The target is a PTS EIIA type-4 domain-containing protein: MNKTKVIVITHGDLVNGLIKTCEMFAGKLSDTYGISVQPGDTIEKIAQQLEEIVINNEGVEFIICVDILGGTPFNVACLQKKKNSNIHIITGVNLPILLFLSLERDSYSTINEMKDCLMSEIQNSIKFV

The starting antibody Fv, numbered sequentially along each chain: VH: EVQLLESGGGLVQPGGSLRLTCATSGFYFFIQIMSWVRQAPGKGLEWVSSYRGLVSKTYYADSVKGRFTISRDNSKSTLSLHMNSLRAEDSALYFCAKLMRLRYRGVAIDSWGQGTLVTVSS VL: DIQMTQSPSTLSASVGDRVTITCRASQSIYKRLAWYQQKPGKAPKLLIYTASKLYSGVPSRFSGSGSGTEFTLTISSLQPDDFATYYCQHGYNAILTFGQGTKVEIK

This is the structural model for those sequences.
């Protein structure tokens, strides 16, 4: 499998909390980047921040984790995906998702195998009890 | 401080059963890859079984498949090995092991318990 | 299945000697190799991981090298504390395979 990088894009400080909390368990995260969308930020500003991460990284698969389907993080990620076939998007990011990506993503032979396993783990981690 | 303490070893007849337990502390148990490794008297190290914590997958050496079951209890931070249909060649010191995840999907054991002795004899 | 073969099985040496132990894999394991030290009656201890990386607290006289199928553990100047049995180990995902061990004895 090609080298993978993770980009977390959320409204507000959620991205910082998710990364810090994931690092409690997994240690310093390698190849993991955060983008925070603050009130007043334009889609163009966020798109530029994302572009700076994905440019000059040929042969890399990017997994972009966003908070809300249809929000600014999602729309920016989709714009980048139109330009770059190596962009993969997951919505509704949470701590189980980021833990899986940090600890397990490199255990798979293909990106599609990794995606299938991640979706299974999401189904197993979210329950009414 | 990482601590691993095995218990449950003993003398058992061939065909019998035994449950080993590893009490753990000093790390976040639920995400860890844990293993059992055994060593027969005067012999080398032999991997027995692993539990891959976050994704809850289990792995077994061919010599123990179908006879041994690895499990865990996250609420008590304990790893267990249920051993059935025991044979003389299962006699060994059984170590609980904590694995670290490495690049290239590698794993290595960064902490070992002191072991619990299993003797299978008539 | 991957098999790990160590050589020599036993090695006699004196304090101050340079000691080299070889581990061979039956197929390429890239750099997925670790080395352990074990003394009688004790649990093993990790020395080297990822073929060449020194584990925290391990003396710098220990070093590892290799990639693919052939790996070495070197002790640059043997100390009295280093008389022990050494194991190489391949590890992938959650599956481990050990070499048969090399006993380093006093000459």
């Amino acid at each position: 499998m090609n080298k993978t990088k993770v980009i977390v894009i959320t409204h507000g400080d959620l991205v910082n909390g998710l990364i810090k909390t994931c690092e409690m368990f997994a240690g310093k995260l390698s190849d993991t980047y955060g983008i925070s969308v603050q009130p007043g930020d334009t889609i163009e500003k966020i798109a530029q921040q994302l572009e700076e991460i994905v440019i000059n990284n040929e042969g890399v698969e990017f997994i972009i984790c966003v908070d809300i389907l249809g929000g600014t993080p999602f729309n920016v990620a989709c714009l980048q995906k139109k330009k770059n076939s190596n962009i993969h998007i997951i919505t509704g990011v949470n701590l189980p998702i980021l833990l899986f990506l940090s600890l397990e993503r490199d255990s798979y032979s293909t990106i599609n195998e990794m995606k299938d396993c991640l979706m299974s783990e999401i189904q197993n981690s979210i329950k009414f009890v | 401080e990482v601590q691993l303490l095995e218990s449950g070893g003993g003398l058992v007849q061939p065909g019998g059963s035994l449950r080993l337990t590893c009490a753990t502390s000093g790390f976040y148990f639920f995400i860890q890859i844990m293993s059992w490794v055994r060593q027969a008297p005067g012999k080398g190290l032999e991997w027995v079984s692993s539990y891959r914590g976050l994704v809850s997958k289990t792995y077994y050496a061919d010599s123990v498949k179908g006879r041994f079951t690895i499990s865990r209890d996250n609420s008590k931070s304990t790893l267990s090995l249920h051993m059935n249909s025991l044979r003389a060649e299962d006699s060994a010191l059984y170590f609980c092991a904590k694995l670290m995840r490495l690049r290239y999907r590698g794993v290595a054991i960064d902490s070992w318990g002191q072991g619990t002795l299993v003797t299978v004899s008539s | 299945d991957i098999q790990m073969t160590q050589s020599p099985s036993t090695l006699s040496a004196s304090v101050g000697d340079r000691v080299t132990i070889t581990c061979r894999a039956s197929q390429s394991i890239y750099k997925r190799l670790a080395w352990y030290q074990q003394k009688p009656g004790k649990a093993p201890k990790l020395l080297i991981y990822t073929a060449s990386k020194l584990y925290s607290g391990v003396p710098s006289r220990f070093s590892g090298s290799g990639s693919g199928t052939e790996f070495t553990l070197t002790i640059s100047s043997l100390q009295p504390d280093d008389f022990a049995t050494y194991y190489c180990q391949h590890g992938y995902n959650a599956i481990l395979t050990f070499g048969q061990g090399t006993k380093v004895e006093i000459k």

All structures and binding outcomes here are computed, not measured.

Step 1. Heavy-chain Arg101 rests against target Leu103 and forms a salt bridge with target Glu104. Does Arg101His leave binding intact?

Result: No, predicted binding is severely impaired, and no reliable pose emerges. Histidine is shorter and mostly uncharged, so it probably cannot keep the salt bridge. The starting design remains the parent sequence, the best so far, on which the next mutations are made.

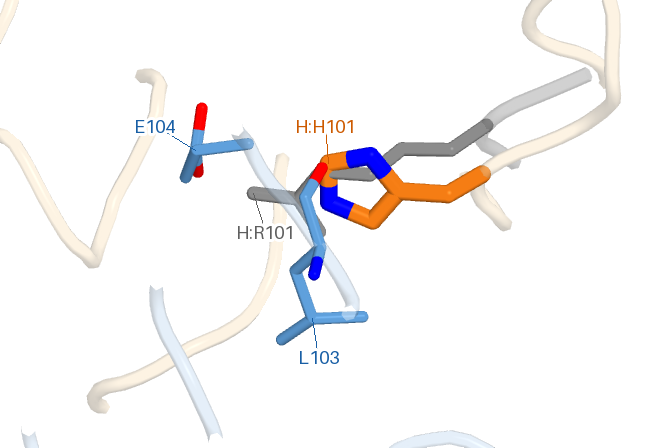
Heavy-chain Arg101His beside target Leu103 and Glu104, with the old side chain gray, the new one orange and target residues blue. Each close-up shows one of several predicted models, with close polar atoms joined by dashes; the description keeps to bonds found in a majority of the models.

Step 2. Heavy-chain Leu54 touches target Leu99, Phe100 and Leu103, while heavy-chain Arg105 lies along target Asp106, Ser107 and Tyr108, hydrogen-bonding to that loop's backbone. Is this binder improved by heavy-chain Leu54Val/Arg101Lys/Arg105Gln?

Result: It appears not; predicted binding worsens sharply, and the new contacts are uncertain. Keeping a positive charge at heavy-chain 101 is not enough when all three side chains get shorter.

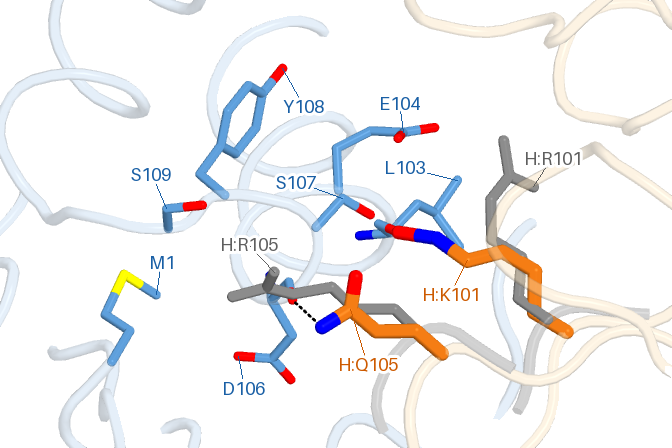
Heavy-chain Arg101Lys/Arg105Gln with target Leu103, Glu104 and Asp106 through Ser109.

Step 3. Heavy-chain Tyr28 leans on target Met24 and Phe25, and light-chain Asn93 grazes target Ser107. Does heavy-chain Tyr28Leu/Arg101Met with light-chain Asn93Ser bind more tightly or more loosely than the parent sequence?

Result: Much more loosely, by prediction, with no dependable pose. Methionine cannot form the salt bridge to target Glu104, a plausible cost, though the other mutations may contribute.

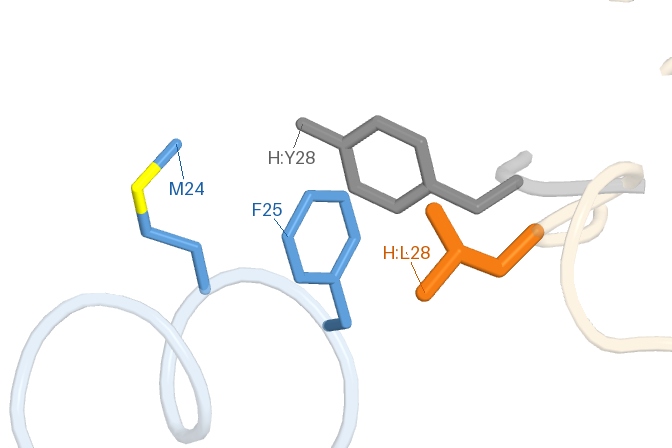
Heavy-chain Tyr28Leu with target Met24 and Phe25.

Step 4. Heavy-chain Phe30 contacts target Phe25, while heavy-chain Arg52 makes a salt bridge to target Glu104 and a hydrogen bond to target Ser107. If we swap in heavy-chain Phe30Pro/Arg52Tyr/Leu54Val, does the binder hold on any differently?

Result: Yes, its predicted hold is far weaker, and its placement is unclear. Losing an aromatic contact, losing a charge pair and constraining a loop with proline could each matter.

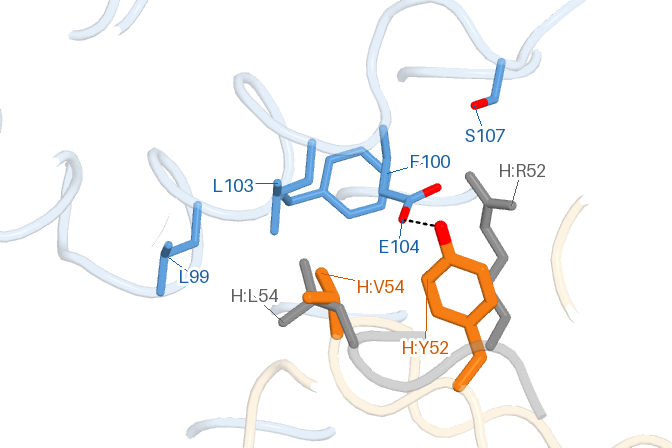
Heavy-chain Arg52Tyr/Leu54Val with target Leu99, Phe100, Leu103, Glu104 and Ser107.

Step 5. Heavy-chain Val55 sits against target Phe100 and Glu104. Good or bad for binding: heavy-chain Val55Gln/Arg101Phe/Arg105Glu?

Result: Very bad, in the prediction, which yields no trustworthy contacts. Removing two arginines and adding a glutamate probably suits the target's acidic Glu104 and Asp106 poorly.

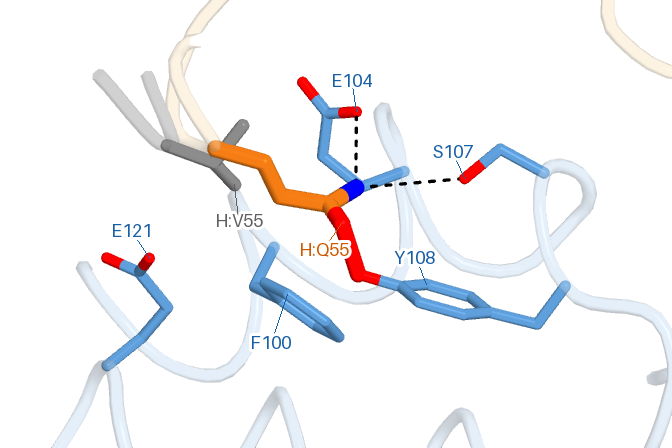
Heavy-chain Val55Gln with target Phe100, Glu104, Tyr108 and Glu121.

Step 6. Heavy-chain Ile31 spans target Phe25 and Leu103, sharing these partners with heavy-chain Phe30 and Leu54 respectively. Does heavy-chain Phe30Ile/Ile31Thr/Leu54Phe leave binding intact?

Result: No, computed binding is greatly impaired, and the pose is unresolved. Threonine brings a polar group to an oily surface, and the other two mutations may alter the fit despite staying hydrophobic.

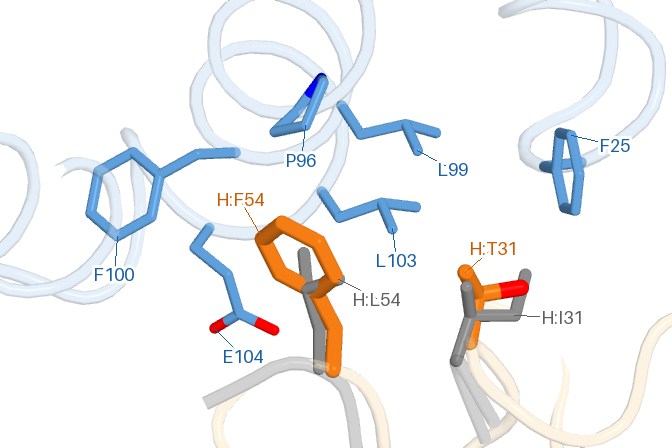
Heavy-chain Ile31Thr/Leu54Phe with target Phe25, Leu99, Phe100 and Leu103.

Step 7. Heavy-chain Ile31, Leu54 and Val55 together cover the target's hydrophobic Phe25, Leu99, Phe100 and Leu103. Is this binder improved by heavy-chain Ile31Trp/Leu54Asp/Val55Ala?

Result: It appears not; predicted binding is far worse, with no convincing pose. Burying aspartate among nonpolar residues is likely costly, while tryptophan may crowd the site and alanine leave a gap.

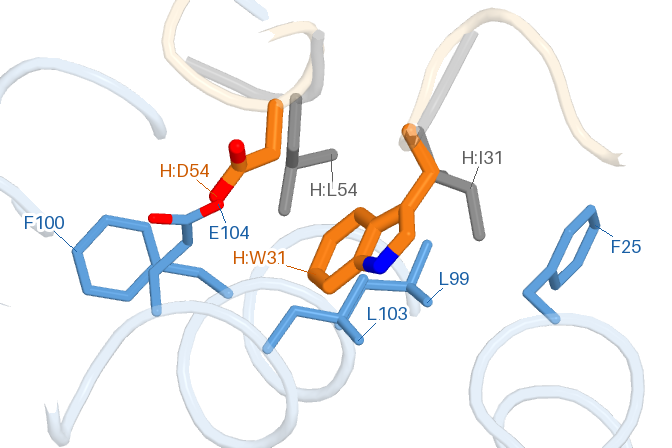
Heavy-chain Ile31Trp/Leu54Asp overlaid on the earlier pose, with target Phe25, Leu99, Phe100 and Leu103.

Step 8. Heavy-chain Phe30 and Val55 touch target Phe25 and Phe100 respectively, and light-chain Asn93 just reaches target Ser107. Does heavy-chain Phe30Ser/Val55Thr with light-chain Asn93Gly bind more tightly or more loosely?

Result: More loosely, according to the prediction. The new contacts cannot be trusted, but serine and threonine probably make poorer partners for the target's aromatic rings.

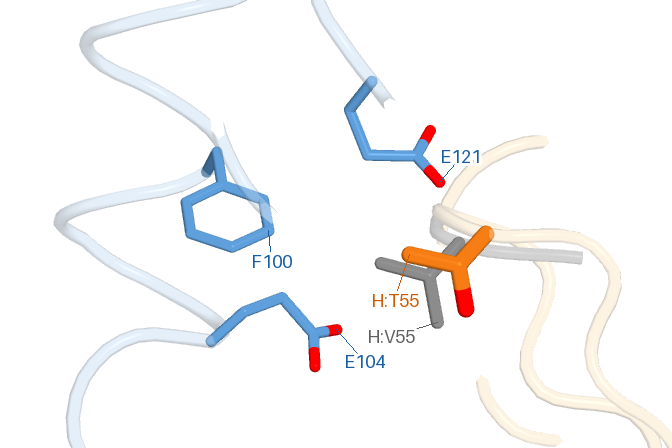
Heavy-chain Val55Thr overlaid on the earlier pose, with target Phe100, Glu104 and Glu121.

Step 9. Heavy-chain Leu54 nestles against target Leu99, Phe100 and Leu103; heavy-chain Val107 and light-chain Gly91 make no lasting target contact. If we swap in heavy-chain Leu54Tyr/Val107Thr and light-chain Gly91Ser, does the binder hold on any differently?

Result: Yes, it is predicted to hold on better, and this becomes the parent sequence. Heavy-chain Tyr54 keeps leucine's partners and also reaches target Pro96, touching it and hydrogen-bonding to its backbone. Elsewhere, heavy-chain Arg52 loses its bond to target Ser107, and heavy-chain Arg105 no longer rests on target Tyr108. A ring tipped with a hydroxyl plausibly suits this helical patch, although the two accompanying mutations may share the credit.

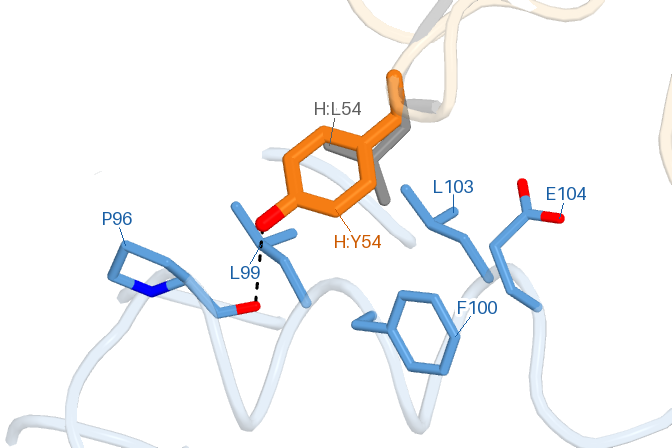
Heavy-chain Leu54Tyr with target Pro96, Leu99, Phe100 and Leu103.

Step 10. Light-chain Tyr92 only brushes target Ser109. Good or bad for binding: light-chain Tyr92Asp?

Result: Good, by prediction, and the mutation joins the parent sequence. The aspartate has no persistent target contact, so direct contacts do not explain the gain.

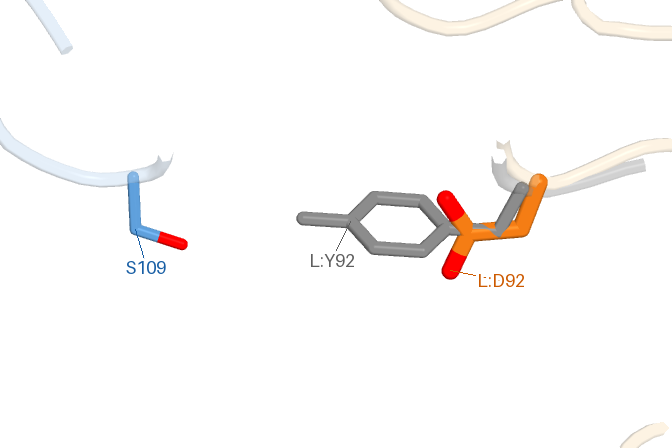
Light-chain Tyr92Asp with target Ser109.

Step 11. Light-chain Asn93 now lies against target Ser107 and hydrogen-bonds to its backbone. Heavy-chain Phe30 and Val55 keep their original partners. Does heavy-chain Phe30Leu/Val55Thr with light-chain Asn93Asp leave binding intact?

Result: No, modelled binding suffers badly, and no clear pose remains. These mutations look mild, yet they remove an aromatic ring, make a nonpolar contact polar and take away a hydrogen-bond donor. Any of these could be responsible.

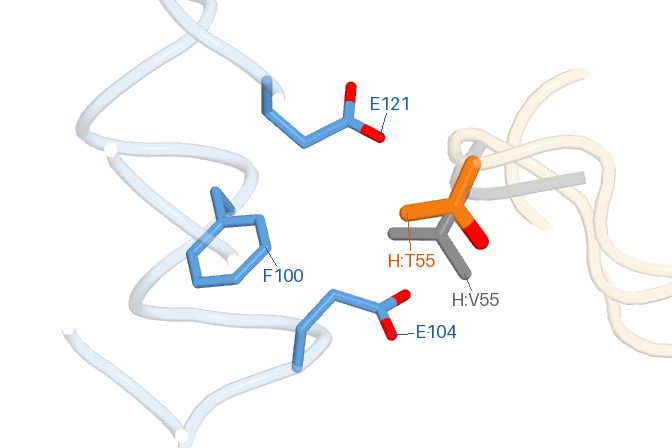
Heavy-chain Val55Thr with target Phe100, Glu104 and Glu121.

Step 12. Heavy-chain Tyr28 touches target Phe25, heavy-chain Tyr54 bonds to the backbone of target Pro96, and heavy-chain Arg105 rests on target Ser107. Is this binder improved by heavy-chain Tyr28Glu/Tyr54Phe/Arg105Thr?

Result: It appears not; predicted binding worsens. Heavy-chain Glu28 still meets target Phe25, and heavy-chain Thr105 touches target Asp106. Heavy-chain Phe54 keeps target Leu99, Phe100 and Leu103 but loses Pro96, while light-chain Asn93 lets go of target Ser107. New hydrogen bonds from heavy-chain Arg52 to target Leu103 and Ser107 evidently do not compensate. This fits a useful role for the Tyr54 hydroxyl without isolating it.

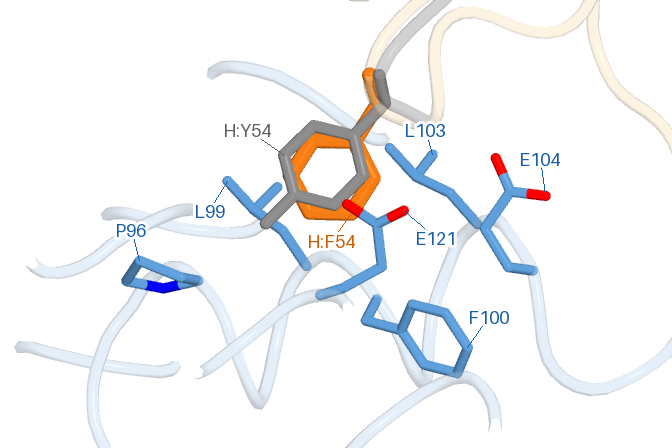
Heavy-chain Tyr54Phe with target Pro96, Leu99, Phe100 and Leu103.

Step 13. Heavy-chain Tyr28 meets target Phe25, while heavy-chain Tyr54 and Val55 line the target helix from Pro96 to Glu104. Does heavy-chain Tyr28Trp/Tyr54Ile/Val55Asn bind more tightly or more loosely than the parent sequence?

Result: Far more loosely, as computed. Heavy-chain Trp28 retains target Phe25, but heavy-chain Ile54 touches target Phe100, Leu103 and Glu104, giving up Pro96 and Leu99. Heavy-chain Asn55 trades valine's packing for a hydrogen bond to target Tyr108, and light-chain Asn93 again loses target Ser107. Poorer coverage of the hydrophobic helix face is a likely cause.

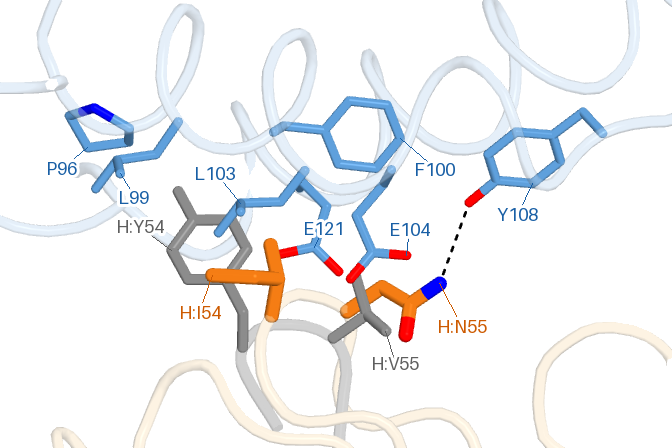
Heavy-chain Tyr54Ile/Val55Asn with target Pro96, Leu99, Phe100, Leu103, Glu104 and Tyr108.

Step 14. Light-chain Lys31, Ala94 and Ile95 have no consistent contact with the target. If we swap in light-chain Lys31Asn/Ala94Gly/Ile95Ala, does the binder hold on any differently?

Result: Yes, its predicted hold improves, and all three mutations enter the parent sequence. The new residues make no regular target contact either. However, heavy-chain Arg52 regains its hydrogen bond to target Ser107, and heavy-chain Arg103 reaches target Ser30, while also approaching the like-charged target Arg105. The benefit may be indirect, perhaps through the way the binding loops settle.

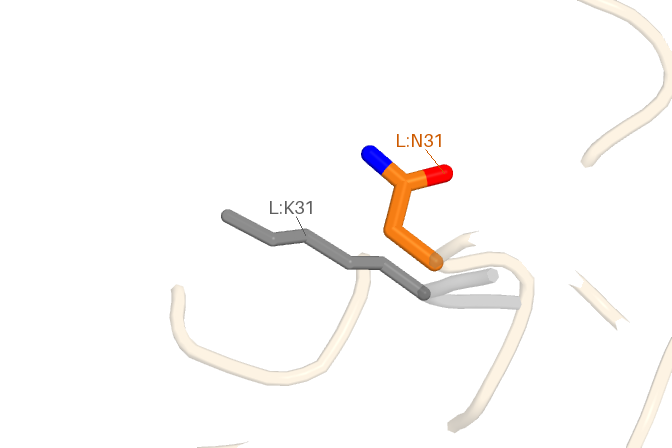
Light-chain Lys31Asn, with no target residue near enough to draw.

Step 15. Heavy-chain Phe30 touches target Phe25, heavy-chain Tyr54 bonds to target Pro96, and light-chain Asn93 hydrogen-bonds to both backbone and side chain of target Ser107. Good or bad for binding: heavy-chain Phe30Asp/Tyr54Ile with light-chain Asn93Tyr?

Result: Very bad, by prediction, and the binder cannot be placed reliably. A charge beside target Phe25, the missing hydroxyl at heavy-chain 54 and a bulky ring near target Ser107 may all contribute.

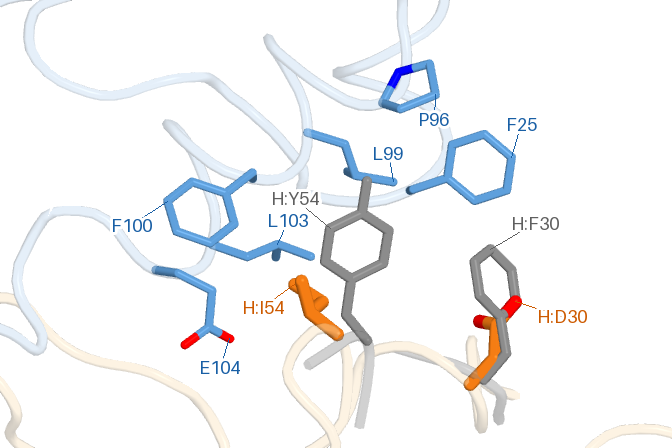
Heavy-chain Phe30Asp/Tyr54Ile overlaid on the earlier pose, with target Phe25, Pro96, Leu99, Phe100 and Leu103.

Step 16. Heavy-chain Tyr28 and Ile31 share target Phe25, and heavy-chain Val55 adjoins target Phe100 and Glu104. Does heavy-chain Tyr28Val/Ile31Asp/Val55Tyr leave binding intact?

Result: No, expected binding falls steeply, leaving the contacts in doubt. Aspartate probably fits poorly against target Phe25 and Leu103, and tyrosine may be too large for valine's space.

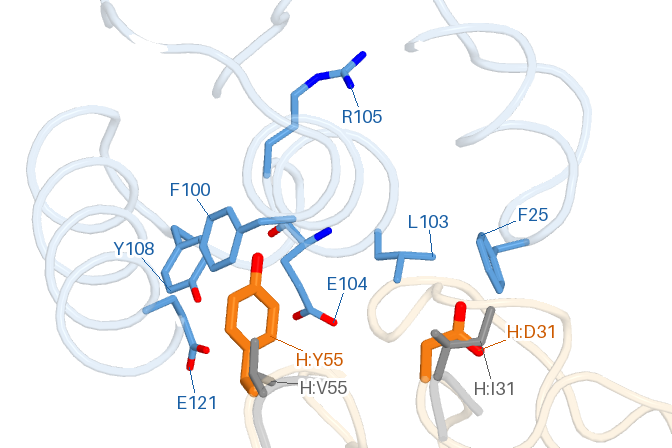
Heavy-chain Ile31Asp/Val55Tyr overlaid on the earlier pose, with target Phe25, Phe100, Leu103 and Glu104.

Step 17. Heavy-chain Arg105 now pairs backbone to backbone with target Asp106, touches target Ser107 and hydrogen-bonds to target Ser109. Heavy-chain Tyr28 and Val55 still meet target Phe25 and Phe100 respectively. Is this binder improved by heavy-chain Tyr28Leu/Val55His/Arg105Asn?

Result: It appears not; predicted binding is much worse, without a credible pose. Asparagine lacks arginine's reach, and the other mutations may disturb the fit against the target's phenylalanines.

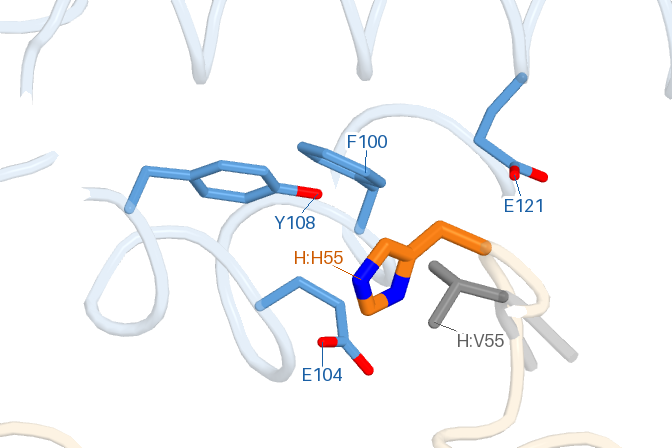
Heavy-chain Val55His with target Phe100, Glu104, Tyr108 and Glu121.

The best design overall comes from step 14 and carries heavy-chain Leu54Tyr/Val107Thr and light-chain Lys31Asn/Gly91Ser/Tyr92Asp/Ala94Gly/Ile95Ala. It is predicted to bind far better than the starting design, with moderate confidence in the modelled interface.

Its sequence: VH: EVQLLESGGGLVQPGGSLRLTCATSGFYFFIQIMSWVRQAPGKGLEWVSSYRGYVSKTYYADSVKGRFTISRDNSKSTLSLHMNSLRAEDSALYFCAKLMRLRYRGTAIDSWGQGTLVTVSS VL: DIQMTQSPSTLSASVGDRVTITCRASQSIYNRLAWYQQKPGKAPKLLIYTASKLYSGVPSRFSGSGSGTEFTLTISSLQPDDFATYYCQHSDNGALTFGQGTKVEIK

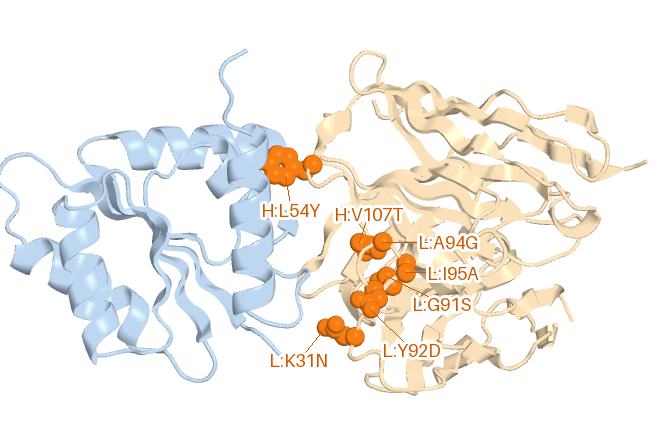
The whole final complex, with the target pale blue, the binder pale orange and side chains that differ from the start as orange spheres.

Against this target, the predictions favor nonpolar cover for the helical patch of Phe25, Leu99, Phe100 and Leu103. That means aromatic rings at heavy-chain 28 and 30, branched hydrophobic side chains at 31 and 55, and a tyrosine at 54 that can also hydrogen-bond to the backbone of target Pro96.

Beside that patch, they favor positive charges and hydrogen-bond donors. Heavy-chain Arg52 and Arg101 both pair with target Glu104, though only Arg101 is tested alone. In the final model, heavy-chain Arg103 forms salt bridges with target Asp31 and Asp106, and heavy-chain Tyr104 rests on target Lys3 and Asp106. Heavy-chain Arg105 and light-chain Asn93 hold the target loop around Ser107.

The predictions disfavor removing the arginines that face target Glu104, placing small polar or acidic residues on the hydrophobic patch, and replacing heavy-chain Val55, though most of this evidence comes from combined mutations. They favor keeping that core while varying nearby light-chain positions that have little direct contact with the target.